# Reading substitutions in a minibinder for LutR

The target is the bacterial HTH-type transcriptional regulator LutR.

Target sequence: MKLDILTKTESFDVQKTIISKIRDLINLKNLEPGDKLPSERMLSEKFEVTRSNVREAIQKLEFYGLLKSIPQSGTFVANIGVTALNGMIEDILRLEEPDFKSLVETRILLELKTARLAALRRTDEDLVKMKEALDAYSEKVNNGEDAVQEDLLFHLAIAKASGNSTMNTFMLIITPEIITNFEKYHVCDKSLAELGIVEHQSIFDAIKKQDPQLAKQKMKEHFKILYQYCYNT

Starting binder sequence: SEEKRRLRFEIRINLMRFESTGYSTPDVTEAEIEAMDLDELRRLHRRAFTLAAISLFPHFMALYKAFFGGDGSGAAAQ

Every structure and outcome here is a computed prediction, and none has been measured in an assay.

## Round 1

What happens with tryptophan in place of the binder's Arg47 and tyrosine in place of its Met61? Arg47 lies against the target's Asn30 and hydrogen bonds to it, while Met61 touches the target's Phe12.

The variant is far inferior by the score, so the start remains the working design. No reliable binding arrangement emerges, and either substitution could be responsible.

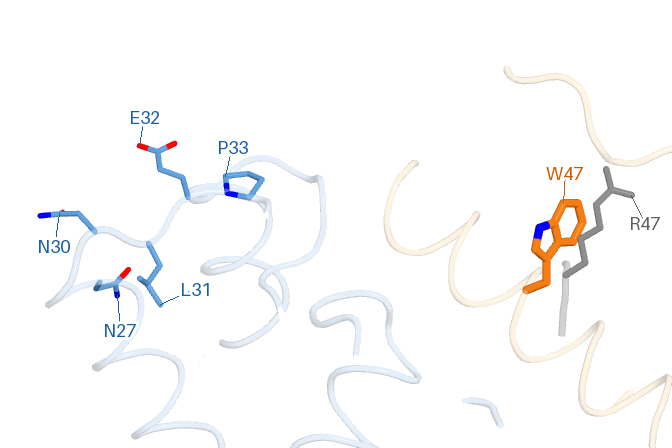
Tryptophan (orange) in place of Arg47 (gray), with target residues including Asn27, Asn30 and Pro33 in blue. Only one of the repeated predictions is pictured each time, with dashes for its possible hydrogen bonds; the text goes by what most predictions agree on, which may be fewer bonds.

## Round 2

How about tyrosine in place of Met16, which rests on the target's Leu172, and glutamate in place of Arg47, the partner of target Asn30?

This pair is predicted to be strongly deleterious and is dropped. The binder cannot be placed with confidence. Reversing the charge at position 47 may matter, but so may the ring at 16.

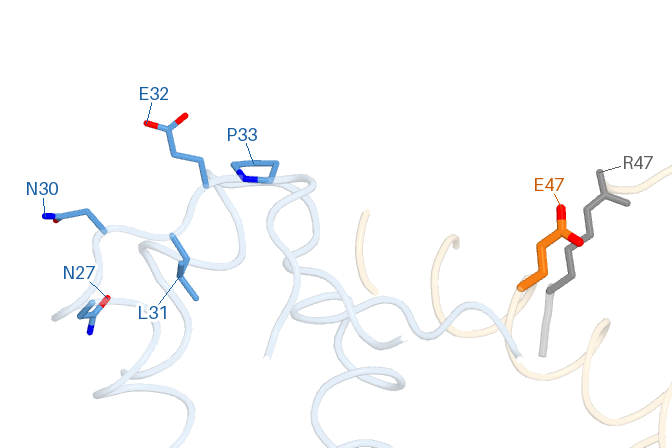
Glutamate in place of Arg47, near the target's Asn27, Asn30 and Glu32.

## Round 3

Ala53, in the binder's third helix, touches the target's Leu66 and Leu85. What does leucine in place of Ala53 do?

It is predicted to be neutral, and alanine stays. Leucine keeps both contacts and reaches target Gly81, while elsewhere contacts are both gained and lost. The site apparently tolerates a larger aliphatic group without rewarding it.

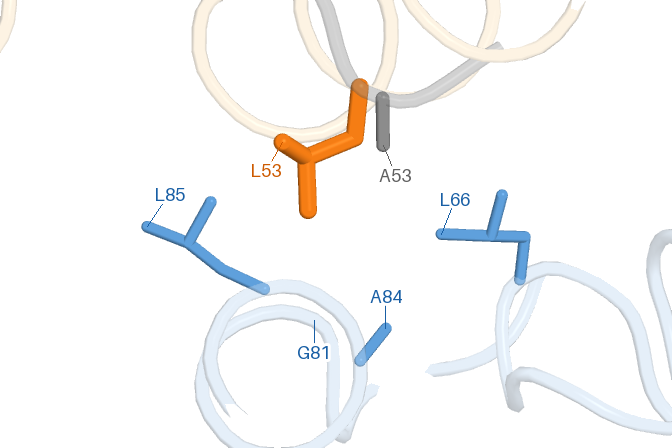
Leucine in place of Ala53, with the target's Leu66, Gly81 and Leu85.

## Round 4

What follows from phenylalanine in place of His59 and isoleucine in place of Leu63? His59 has no lasting target contact, and Leu63 meets the target's Ile92.

The result is superior by the score and becomes the working design. Phe59 settles against the target's Thr169, Phe170 and Ile173, and Ile63 touches target Ile92 and Phe170. A nonpolar ring plausibly suits this largely hydrophobic patch better than histidine, although this round cannot separate the two substitutions.

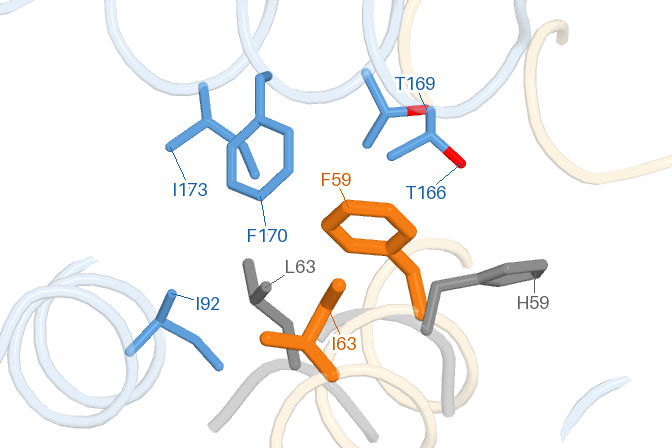
Phenylalanine in place of His59 and isoleucine in place of Leu63, among the target's Ile92, Thr169, Phe170 and Ile173.

## Round 5

The binder's Arg12 now only grazes target Leu153, while its Arg47 hydrogen bonds to target Asn27 and Asn30. How does the design fare with isoleucine in place of Arg12 and tyrosine in place of Arg47?

It is far inferior by the score, gives no dependable complex and is set aside. Three variants lacking Arg47 have now fallen sharply, which suggests that its hydrogen bonds matter. Each carries a second substitution, however, so the case is circumstantial.

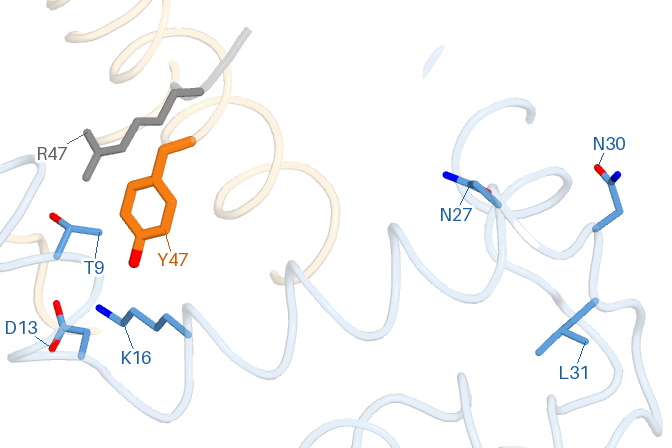
Tyrosine in place of Arg47, with target residues including Asn27, Asn30 and Leu31.

## Round 6

What comes of tyrosine in place of both Ala53 and Ala62? The first alanine sits against the target's Leu85, and the second just brushes its Lys16.

The pair is predicted to be deleterious, so both alanines remain. Tyr53 hydrogen bonds to the backbone of target Tyr64 and contacts target Leu66, Ile80, Leu85 and Met88, whereas Tyr62 finds no stable partner. The binder's Pro58 and Met61 lose contact with target Lys16 and Ile19 respectively, perhaps because the added bulk shifts the helix.

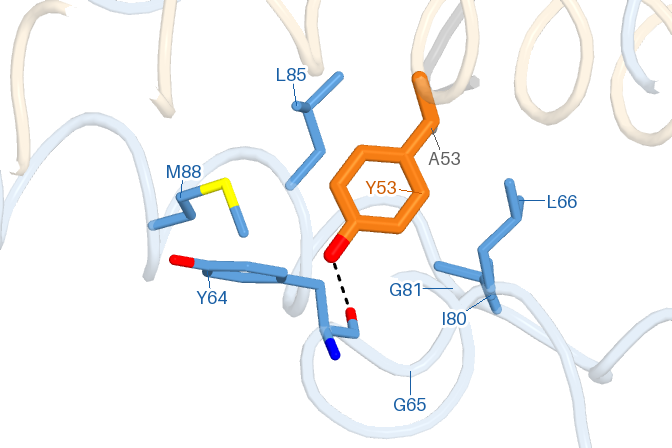
Tyrosine in place of Ala53, beside the target's Tyr64, Leu66, Ile80, Leu85 and Met88.

## Round 7

And phenylalanine in place of Ala53, the neighbor of target Leu85, with nothing else changed?

This variant is inferior by the score and is not kept. The ring reaches the target's Leu66, Ile80, Leu85 and Met88, so the contacts alone do not explain the decline. Since leucine is tolerated, a rigid aromatic ring may be too hard to accommodate here.

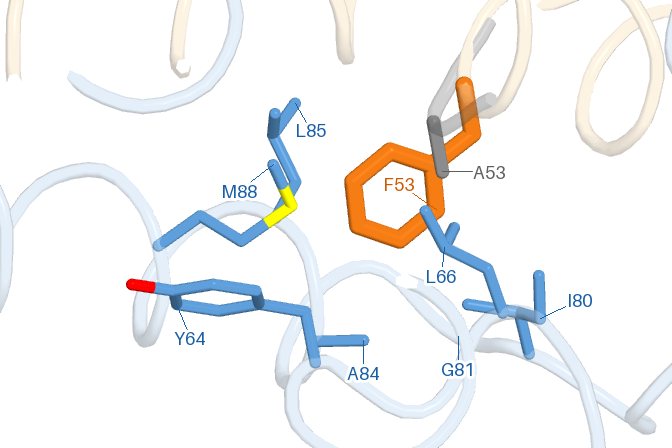
Phenylalanine in place of Ala53, with the target's Leu66, Ile80, Leu85 and Met88.

## Round 8

Pro58 lies within the binder's third helix, against the target's Lys16 and Ile19. What is the effect of leucine in place of Pro58?

The substitution is predicted to be beneficial and joins the working design. Leucine retains both contacts and extends to the target's Ser20 and Arg23, and the binder's Ser55 gains a hydrogen bond to that arginine. Proline lacks the amide hydrogen that helical hydrogen bonding needs, so the gain may reflect a more regular helix, broader packing or both.

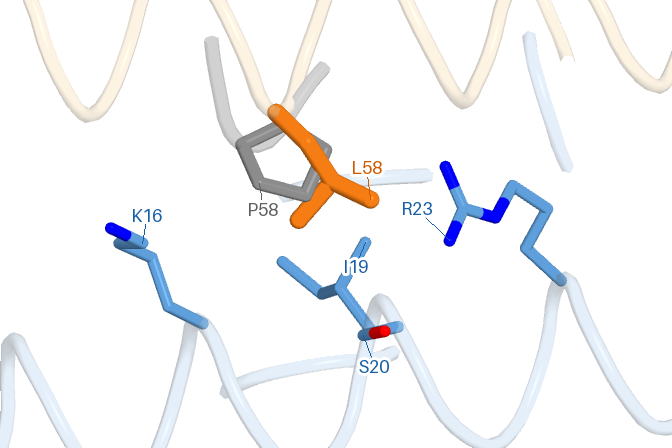
Leucine in place of Pro58, facing the target's Lys16, Ile19, Ser20 and Arg23.

## Round 9

What about valine in place of Leu58, which spans the target's Lys16, Ile19, Ser20 and Arg23, along with glutamine in place of Glu30, a second-helix residue with no regular target partner?

The score is about level, and the working design is unchanged. Valine touches only target Lys16 and Ile19, as proline did. This hints that removing proline matters more than leucine's reach, although Gln30 clouds the comparison.

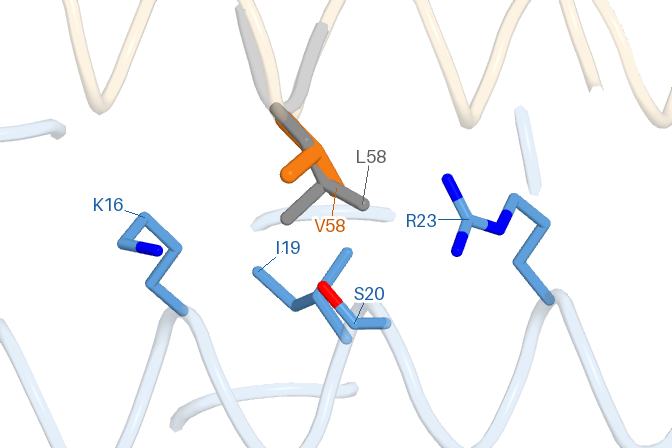
Valine in place of Leu58, with the target's Lys16, Ile19, Ser20 and Arg23.

## Round 10

The binder's Ile54 contacts target Arg23 and Leu66, while Ala77 in its tail has no persistent contact. What results from valine in place of Ile54 and leucine in place of Ala77?

Together they are predicted to be neutral, and neither is adopted. Val54 holds the same partners and Leu77 finds none, so isoleucine's extra carbon seems dispensable.

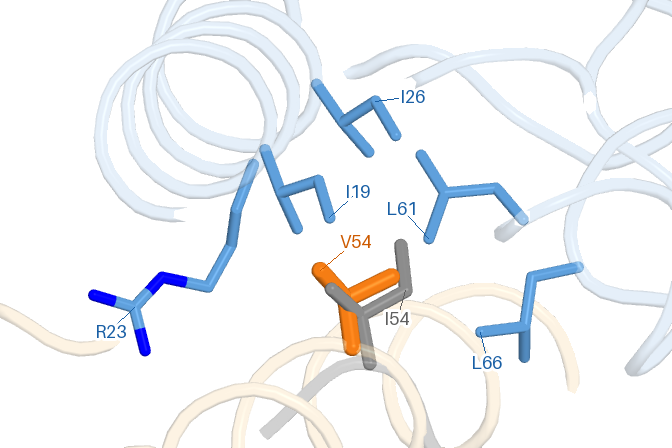
Valine in place of Ile54, near the target's Arg23, Leu61 and Leu66.

## Round 11

How does the binder's first helix respond to tyrosine in place of Phe9 and proline in place of Ile13? Phe9 leans on the target's Gln149 and Leu153, and Ile13 skims target Leu153, Leu156 and Leu172.

The pair is predicted to be strongly deleterious and is discarded. With no trustworthy complex, the new contacts cannot be read. Proline probably disrupts the helix, though the hydroxyl added at position 9 could also contribute.

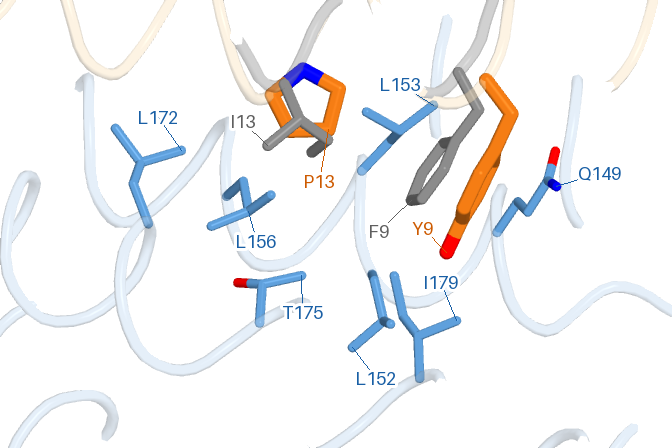
Tyrosine in place of Phe9 and proline in place of Ile13, overlaid on the earlier design's pose near target Gln149, Leu153 and Leu172.

## Round 12

What happens with alanine in place of Phe49 and isoleucine in place of Phe57? Phe49 covers the target's Gly81, Val82 and Leu85, and Phe57 meets its Ile19, Lys60, Leu61, Tyr64 and Leu66.

The variant is superior by the score, and both substitutions carry forward. Ala49 touches target Val82, and Ile57 touches target Tyr64 and Met88. The binder's Arg43, His45 and Leu51 gain contacts with target Glu32, Val82 and Arg23 respectively. Smaller side chains may let the whole helix seat better, but neither substitution can be credited alone.

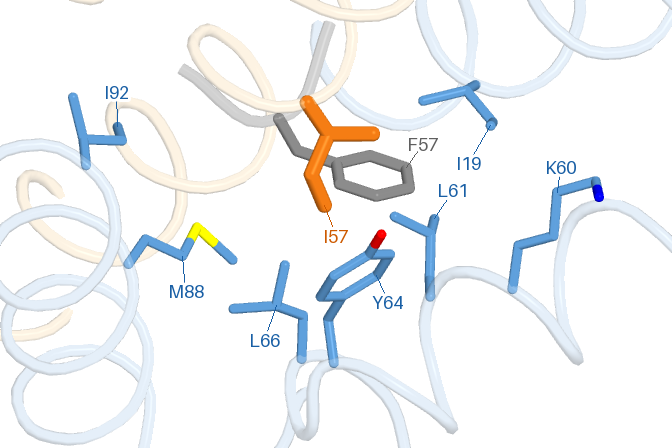
Isoleucine in place of Phe57, among the target's Leu61, Tyr64, Leu66 and Met88.

## Round 13

The binder's Ile63 now makes only glancing contact with target Thr166. What does leucine in place of Ile63, a return to the starting residue, do?

The reversal is predicted to be neutral, so isoleucine stays. Leucine rests on the target's Phe170. Because the two isomers look interchangeable here, Phe59 is the likelier source of the gain in round 4.

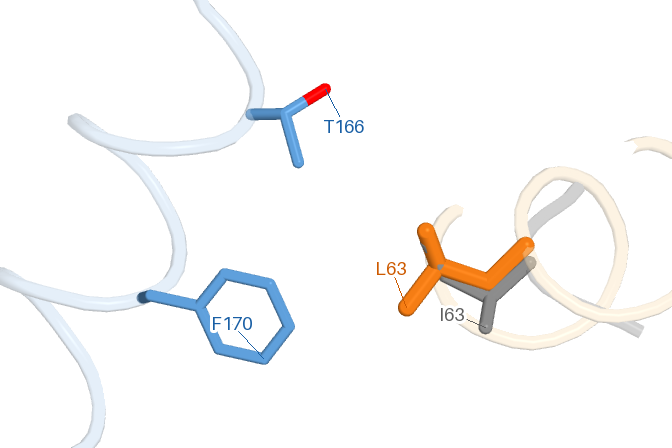
Leucine in place of Ile63, beside the target's Thr166 and Phe170.

## Round 14

What follows from arginine in place of both Leu56 and Leu58? Leu56 touches the target's Ile173, and Leu58 lies along its Lys16, Ile19, Ser20 and Arg23.

By the score this variant is far inferior, and the leucines remain. No convincing placement is found. Burying a charge beside target Ile173 and adding one near the positive Lys16 and Arg23 could both be costly.

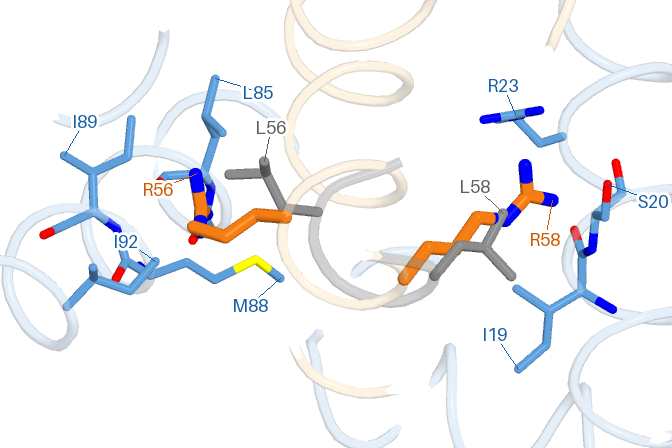
Arginine in place of Leu56 and Leu58, overlaid on the earlier design's pose with target Ile19, Arg23, Leu85 and Met88.

## Round 15

The binder's Phe9 now contacts target Gln149 and Leu152, and its Met16 contacts target Leu172. How does isoleucine in place of both Phe9 and Met16 compare?

It is predicted to be deleterious and is not retained. Ile16 still meets Leu172, but Ile9 keeps only Gln149. Nearby, the binder's Arg5 trades a hydrogen bond to the backbone of target Asp146 for a salt bridge with that residue. Losing the ring's reach is a plausible cause, though Ile16 may share the blame.

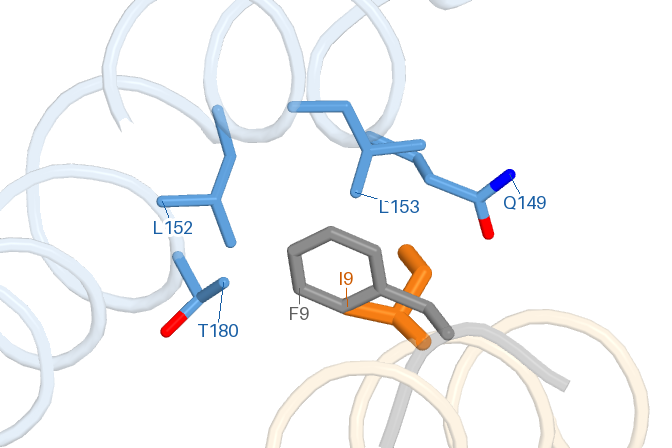
Isoleucine in place of Phe9, with the target's Gln149, Leu152 and Leu153.

## Round 16

What is the effect of isoleucine in place of Phe18, whose ring lies against the target's Arg23 and Asn27?

The variant is superior by the score and becomes the working design. Ile18 itself hardly reaches Arg23, but the binder's Met16 gains contact with target Leu156, and the binder's Ser20 gains packing and a backbone hydrogen bond with target Thr169. Removing a bulky ring from a polar patch may let the first helix settle better elsewhere.

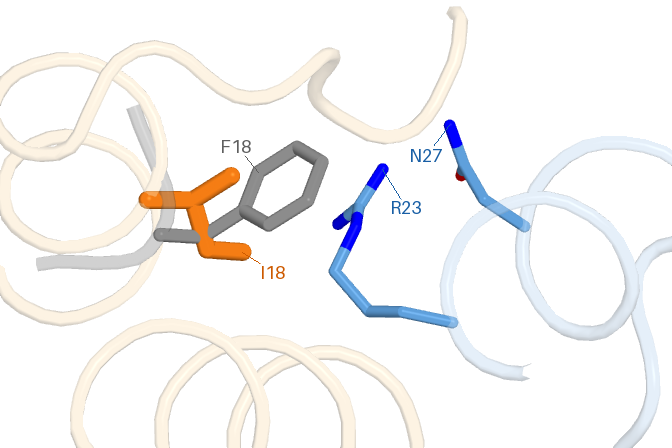
Isoleucine in place of Phe18, near the target's Arg23 and Asn27.

## Round 17

What comes of lysine in place of Arg12, which touches the target's Leu153, and histidine in place of Phe60, which touches its Ile92 and Ile173?

The pair is predicted to be deleterious and is left behind. Lys12 keeps its partner, whereas His60 leaves both isoleucines for target Leu3. Lost hydrophobic packing at position 60 is the likelier explanation, although it is not tested alone.

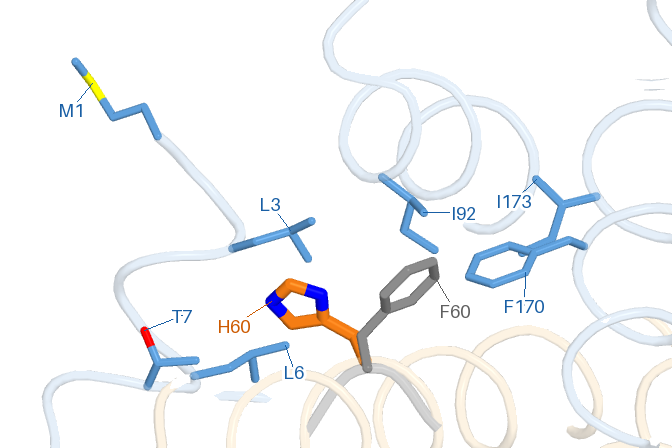
Histidine in place of Phe60, with the target's Leu3, Ile92 and Ile173.

## What the predictions favor

The best design overall comes from round 16 and is far superior to the start by the score. It carries the new residues Ile18, Ala49, Ile57, Leu58, Phe59 and Ile63.

Final binder sequence: SEEKRRLRFEIRINLMRIESTGYSTPDVTEAEIEAMDLDELRRLHRRAATLAAISLILFFMAIYKAFFGGDGSGAAAQ

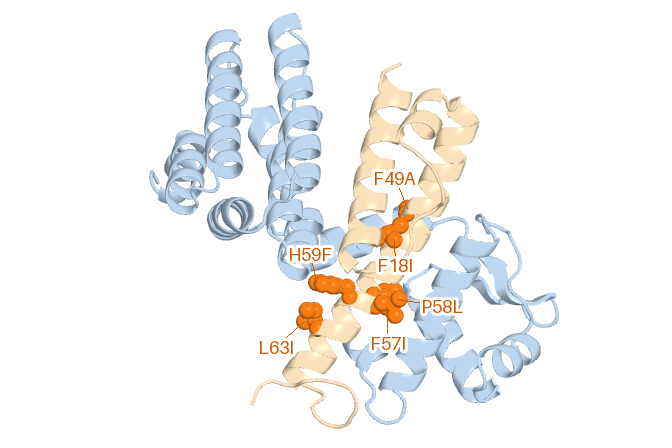
The final complex, with the target in pale blue, the binder in pale orange and side chains that differ from the start as orange spheres.

The predictions favor a third helix with a hydrophobic face of well-matched sizes. Aromatic rings suit binder positions 59 and 60, against the target's Phe170, Ile173 and Ile92. Aliphatic side chains suit positions 54, 56, 57 and 58, with valine tolerated at 54 and 58. Alanine is enough at 49 and 53, beside target Leu85.

On the first helix, the predictions favor keeping Phe9 and Met16 against the target's Leu152, Leu153, Leu156 and Leu172, with isoleucine preferred to phenylalanine at 18. Polar contacts complete the modelled interface: binder Arg47 hydrogen bonds to target Asn30 and appears worth preserving, while binder Arg5 and Lys65, neither of them varied, form salt bridges with target Glu150 and Asp13.

They disfavor aromatic rings at 53 and proline within the binding helices. On the evidence of paired substitutions, they also disfavor arginines at 56 and 58 and histidine at 60. Against this target, a side chain that touches more is not necessarily predicted to bind better.